The nanobody covered a largely helical surface of a toxin from Pseudomonadota, where hydrophobic side chains lay among charged ones, and reached across to a strand near the toxin's N terminus.

Target sequence: MKGYVLSKAAVADLDDIWDYTFDNWGQEQADRYVNDIRKACEALGLGQRSGRPIDDIWPGLFKLAINSHFLFYRALEDGRAGIVRILHKRMNVEARLGDTPLH

Starting nanobody: QVQLQESGGGLVQPGGSLRLSCAASGSISKLLFLGWYRQAPGKQREQVATIFYNGSTDYADSVKGRFTISRDNAKNTVYLQMNSLKPEDTAVYYCNAAVAGPGGTATESWGQGTQVTVSS

Numbering runs sequentially along each chain, without an antibody scheme. All structures and outcomes here were computed from predicted interfaces rather than measured.

In the starting CDR1, K30 paired with toxin D15, while L32 and F33 met hydrophobic helix residues. CDR2 lay over toxin W18 and the stretch from D31 to K39, and framework Y37 hydrogen-bonded to toxin R38 and E42. In CDR3, A106 and E108 bonded to the strand backbone at toxin L6 and Y4. This design was the first running best.

## Trial 1: F33R, F52P

For F to R at position 33 with F to P at position 52, the predicted change in binding was a decrease. F33 had rested against toxin L14, V34 and R38, and F52 against toxin W18 and V34. The variant could not be placed reliably, plausibly because this hydrophobic patch had lost both rings.

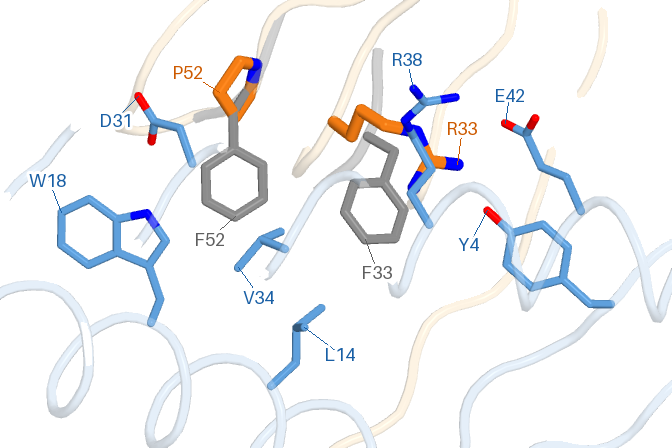
F33R and F52P overlaid on the earlier pose, with old side chains gray, new ones orange and toxin residues, including L14, W18 and V34, blue. Only one of the repeated predictions is pictured each time, with dashes for its possible hydrogen bonds; the text goes by what most predictions agree on, which may be fewer bonds.

## Trial 2: T50I, D58E

According to the prediction, swapping T to I at position 50 and D to E at position 58 made binding far worse. In CDR2, T50 had touched toxin R38, while D58 formed salt bridges with toxin R38 and K39. No dependable pose emerged; the charge was conserved, so added bulk may have mattered.

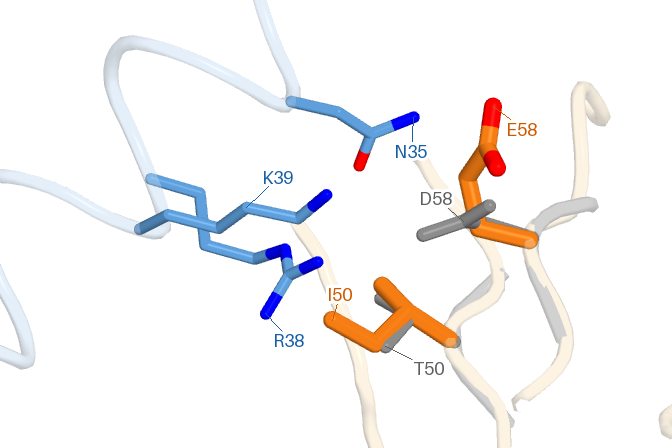
T50I and D58E on the earlier pose, beside toxin N35, R38 and K39.

## Trial 3: L32I

Against the running best, L to I at position 32 came out far worse in predicted binding. The leucine had leaned on toxin V11, and the variant's placement was uncertain. Branching nearer the backbone perhaps disturbed that fit or the shape of CDR1.

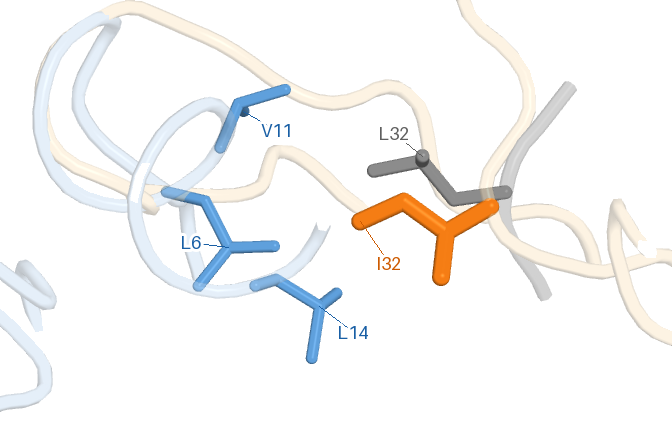
L32I on the earlier pose, near toxin L6, V11 and L14.

## Trial 4: F33Q, N54R

After F to Q at position 33 and N to R at position 54, modelled binding moved downward. F33 had covered toxin L14 and V34, and N54 had met toxin W18. Losing the ring is a plausible cause, but the pose was unreliable and the swaps were tested together.

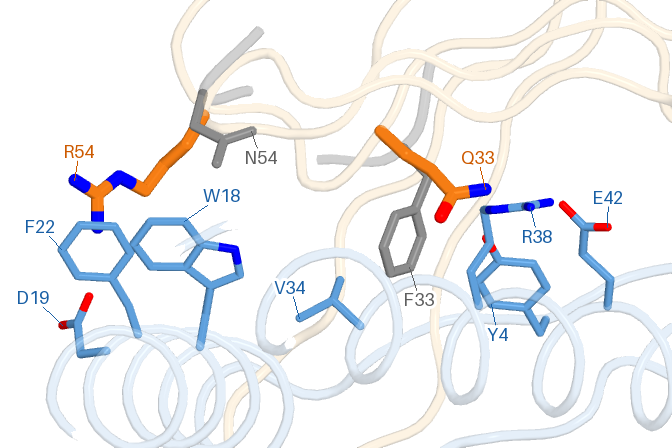
F33Q and N54R on the earlier pose, near toxin W18, D19, V34 and R38.

## Trial 5: S56R, G104F

Swapping S to R at position 56 and G to F at position 104 was predicted to hurt binding badly. S56 had hydrogen-bonded to toxin D31, while G104 in CDR3 skimmed toxin S7, K8 and V11. Either large replacement might have crowded the surface, though no trustworthy complex showed this.

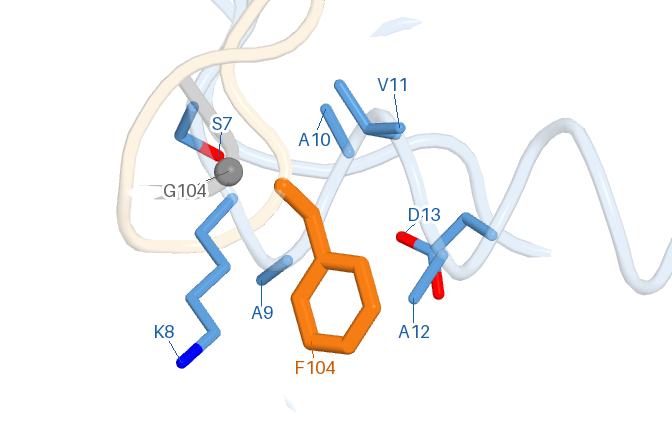
G104F on the earlier pose, near toxin S7, K8 and V11.

## Trial 6: A98L, G104R

For A to L at position 98 with G to R at position 104, the computed change in binding was a large decrease. A98 had sat against toxin Y4, and G104 near toxin K8. The new contacts were unresolved, but an arginine there could bring both crowding and charge repulsion.

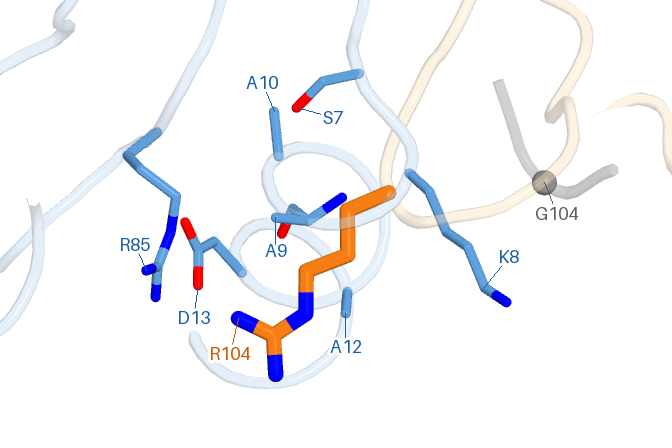
G104R on the earlier pose, near toxin S7, K8 and D13.

## Trial 7: L32S, Y53M

The variant with L to S at position 32 and Y to M at position 53 was predicted to bind far worse than the running best. L32 had covered toxin V11, whereas Y53 only grazed toxin D15. No convincing pose formed, and the earlier isoleucine result makes the lost leucine a reasonable suspect.

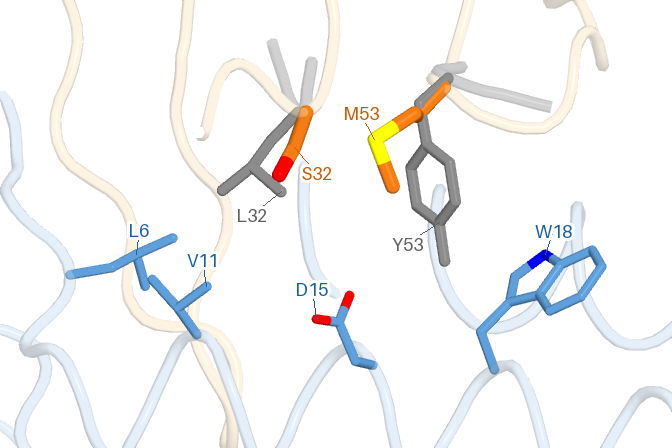
L32S and Y53M on the earlier pose, near toxin V11, D15 and W18.

## Trial 8: N54R, T105P

Compared with the running best, still the starting design, N to R at position 54 with T to P at position 105 gave better predicted binding. R54 kept the contact with toxin W18 and added salt bridges to toxin D15 and D19, as suits a long chain with a positive tip. P105 settled against toxin V5 and S7, which threonine had only brushed, and the backbone of binder T57 gained a hydrogen bond to toxin N35. Either swap could have contributed, and both were carried forward.

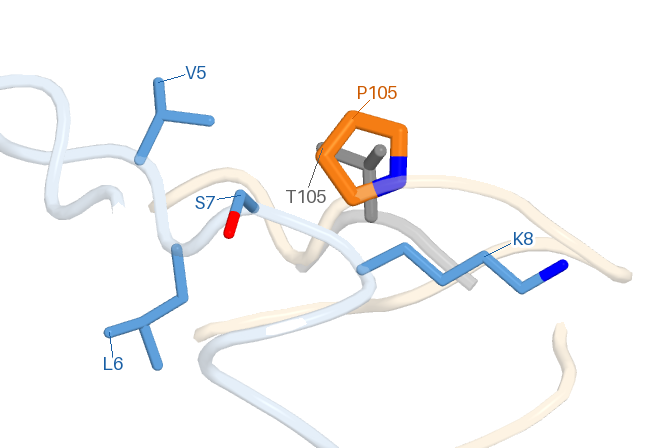
T105P beside toxin V5, L6, S7 and K8.

## Trial 9: S56N, A106M

With S to N at position 56 and A to M at position 106, modelled binding fell steeply. S56 had bonded to toxin D31, and A106 had paired backbone to backbone with toxin L6. The variant lacked a settled pose; such close approaches may leave little room for larger side chains.

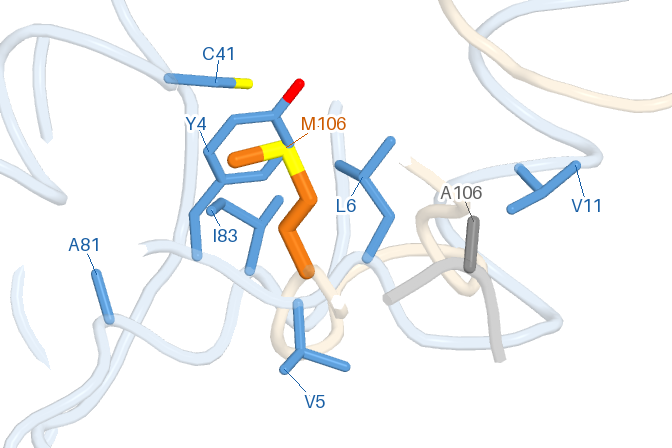
A106M on the earlier pose, near toxin Y4, L6 and V11.

## Trial 10: S56V, T57V

Swapping S to V at position 56 and T to V at position 57 greatly hurt computed binding. These CDR2 residues had bonded to toxin D31 and N35, respectively, and their replacements could not be located with confidence. Valine lacks serine's hydroxyl, but T57 had used its backbone, so any effect on that bond was probably indirect.

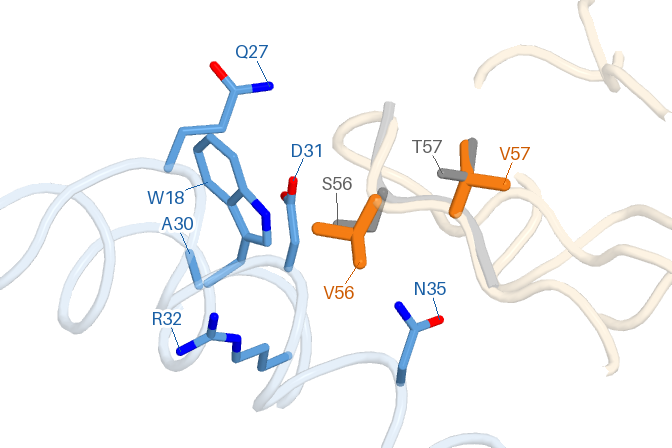
S56V and T57V on the earlier pose, near toxin D31 and N35.

## Trial 11: R54D, P105G

For R to D at position 54 with P to G at position 105, the prediction was a large decrease in binding. R54 had paired with toxin D15 and D19, and P105 had lain against toxin V5 and S7. The pose was doubtful, but aspartate would be expected to repel those acids, and glycine could loosen CDR3.

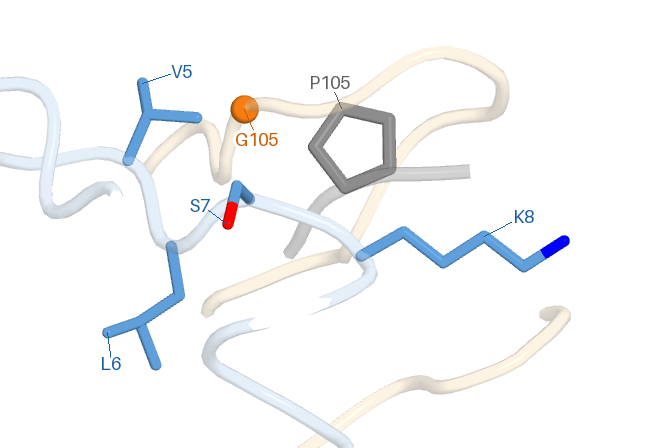
P105G on the earlier pose, beside toxin V5 and S7.

## Trial 12: S56W, T107G

According to the model, S to W at position 56 with T to G at position 107 bound far worse than the running best. S56 had engaged toxin D31, and T107 toxin V5. Without a reliable pose, excess bulk in CDR2 and lost packing in CDR3 both remained possible causes.

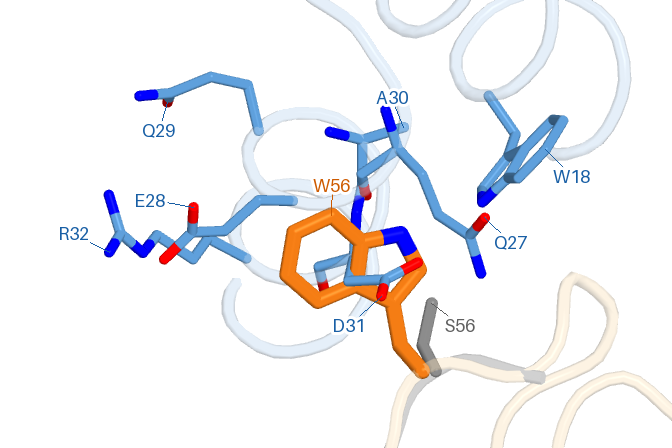
S56W on the earlier pose, near toxin W18, Q27 and D31.

## Trial 13: F33Y

Set against the running best, F to Y at position 33 was far worse in predicted binding. Phenylalanine had nestled among toxin L14, V34 and R38. The tyrosine variant found no secure placement, perhaps because the hydroxyl at the ring's tip lacked room or a polar partner.

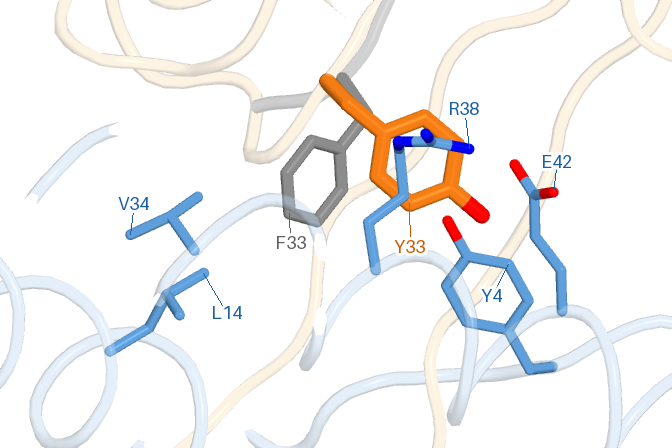
F33Y on the earlier pose, among toxin Y4, L14, V34 and R38.

## Trial 14: D58S

After D to S at position 58, modelled binding moved downward. Serine stayed against toxin N35 and hydrogen-bonded to it, but the salt bridges to toxin R38 and K39 disappeared, as did the bond from binder T57 to toxin N35. A neutral hydrogen bond apparently could not repay those losses.

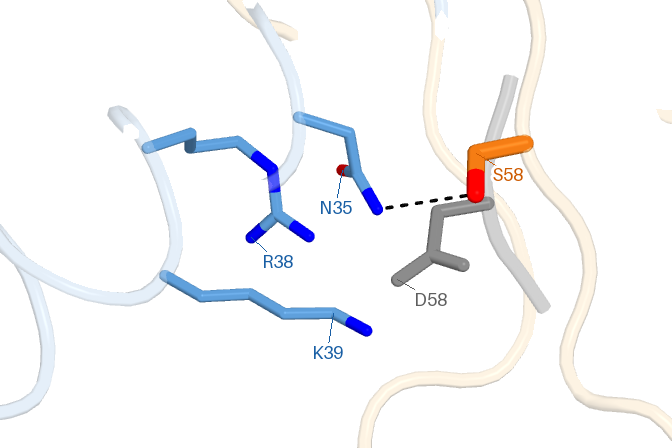
D58S beside toxin N35, R38 and K39.

## Trial 15: S56L, G103W

Swapping S to L at position 56 and G to W at position 103 was predicted to hurt binding severely. S56 had bonded to toxin D31, and G103 had scarcely reached toxin K8. Leucine is a poor partner for a carboxylate, though with the pose undetermined the tryptophan could equally have been responsible.

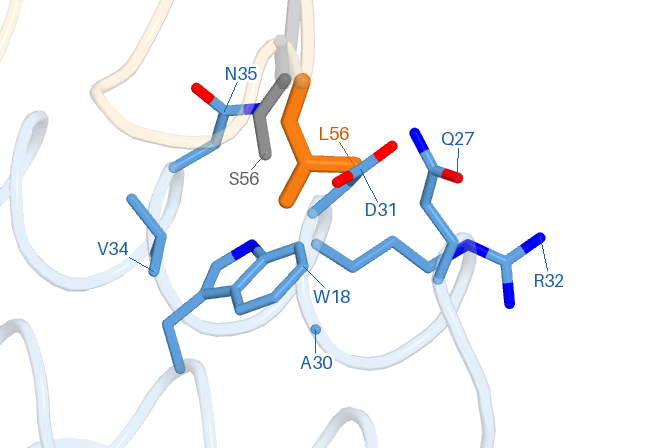
S56L on the earlier pose, near toxin Q27, D31 and V34.

## Trial 16: L34V, G101L

For L to V at position 34 with G to L at position 101, the predicted change in binding was an increase. Neither position, in CDR1 and CDR3 respectively, touched the toxin consistently before or after, so the contacts did not explain the gain. Both swaps joined the running best.

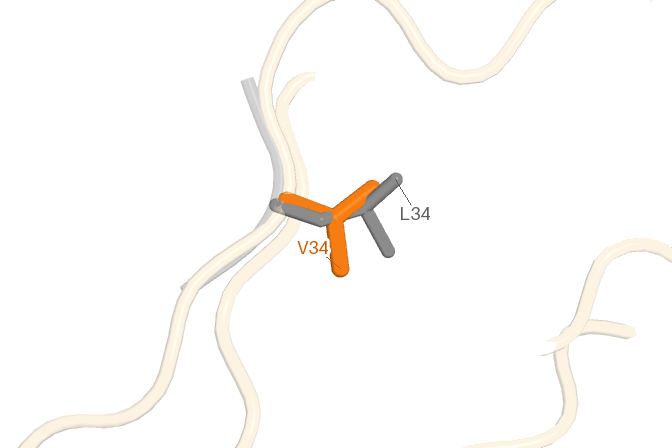
L34V, with no toxin residue close enough to be drawn.

## Trial 17: Y53D

The variant with Y to D at position 53 was predicted to bind worse than the running best. By now Y53 lay against toxin D15 and hydrogen-bonded to it; aspartate made no lasting contact, possibly through charge repulsion. Binder L32 and F52 also lost toxin L14, and F52 lost toxin W18, although binder F52 and D58 gained contacts with toxin N35.

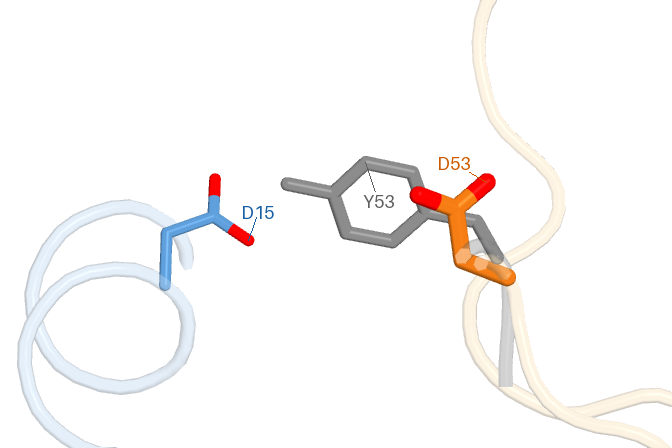
Y53D near toxin D15.

## Trial 18: F33W

Relative to the running best, F to W at position 33 came out better in predicted binding. The indole preserved the packing against toxin L14, V34 and R38 and added a hydrogen bond to toxin Y4. Its donor sits within a broad ring system, which may suit this site better than tyrosine's projecting hydroxyl.

Nearby, binder F52 traded toxin L14 and W18 for N35 and R38, binder L32 lost toxin L14, and binder D58 gained a hydrogen bond to toxin N35. The swap was kept.

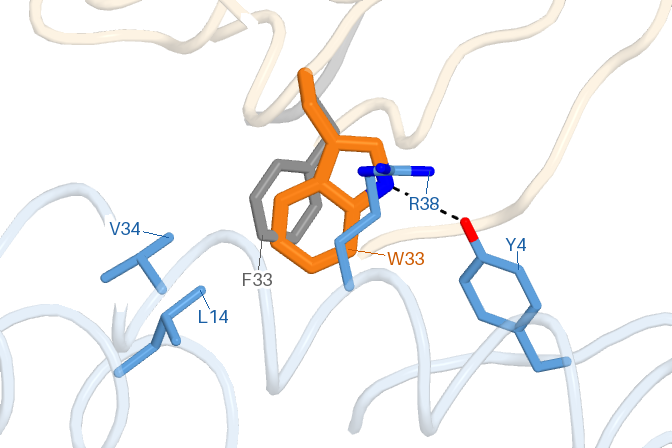
F33W among toxin Y4, L14, V34 and R38.

## Trial 19: S56G, G104F

After S to G at position 56 and G to F at position 104, modelled binding dropped sharply. Serine had rested on toxin D31, whereas glycine only skirted toxin Q27 and D31. F104 merely brushed toxin K8, where G104 had brushed both K8 and V11. Binder D58 also lost its salt bridge to toxin R38, suggesting a wider disturbance that could not be assigned to either swap.

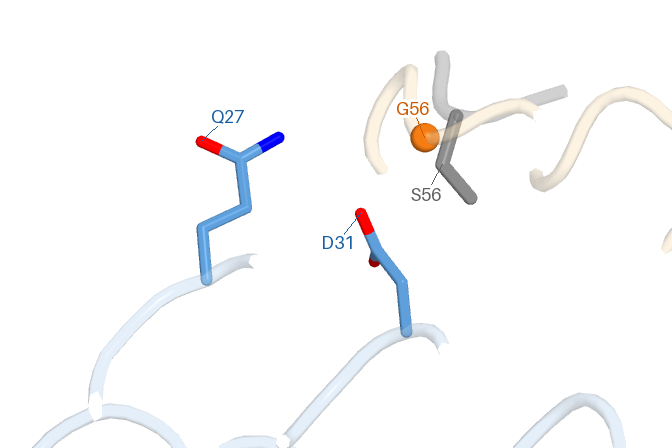
S56G near toxin Q27 and D31.

## The resulting design

The overall best was the design from trial 18, carrying F33W, L34V, N54R, G101L and T105P. It was predicted to bind far better than the start, with a confidently modelled interface.

Final sequence: QVQLQESGGGLVQPGGSLRLSCAASGSISKLLWVGWYRQAPGKQREQVATIFYRGSTDYADSVKGRFTISRDNAKNTVYLQMNSLKPEDTAVYYCNAAVALPGGPATESWGQGTQVTVSS

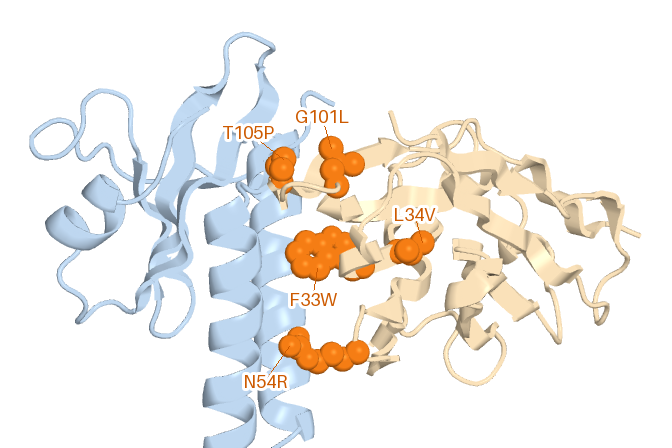
The final complex, with the toxin pale blue, the nanobody pale orange and side chains that differ from the start as orange spheres.

## What this toxin wants from a binder

The predictions favored a hydrophobic centre with matched charges around it. At binder position 33, tryptophan did best, covering toxin L14, V34 and R38 while bonding to Y4, with binder L32 and F52 packing alongside. Around these, the favored design set arginine at position 54 against toxin D15, W18 and D19, and aspartate at position 58 against toxin R38. It also kept the untested contacts of binder K30, Y37 and E108, and held the toxin strand through proline at position 105 and the backbone of binder A106.

Single swaps argued against isoleucine at binder position 32, tyrosine at 33, aspartate at 53 and serine at 58, so even conservative changes deserve caution. The predictions also favored keeping serine at 56 and small residues at 98, 103, 104 and 106, although that evidence came entirely from paired swaps.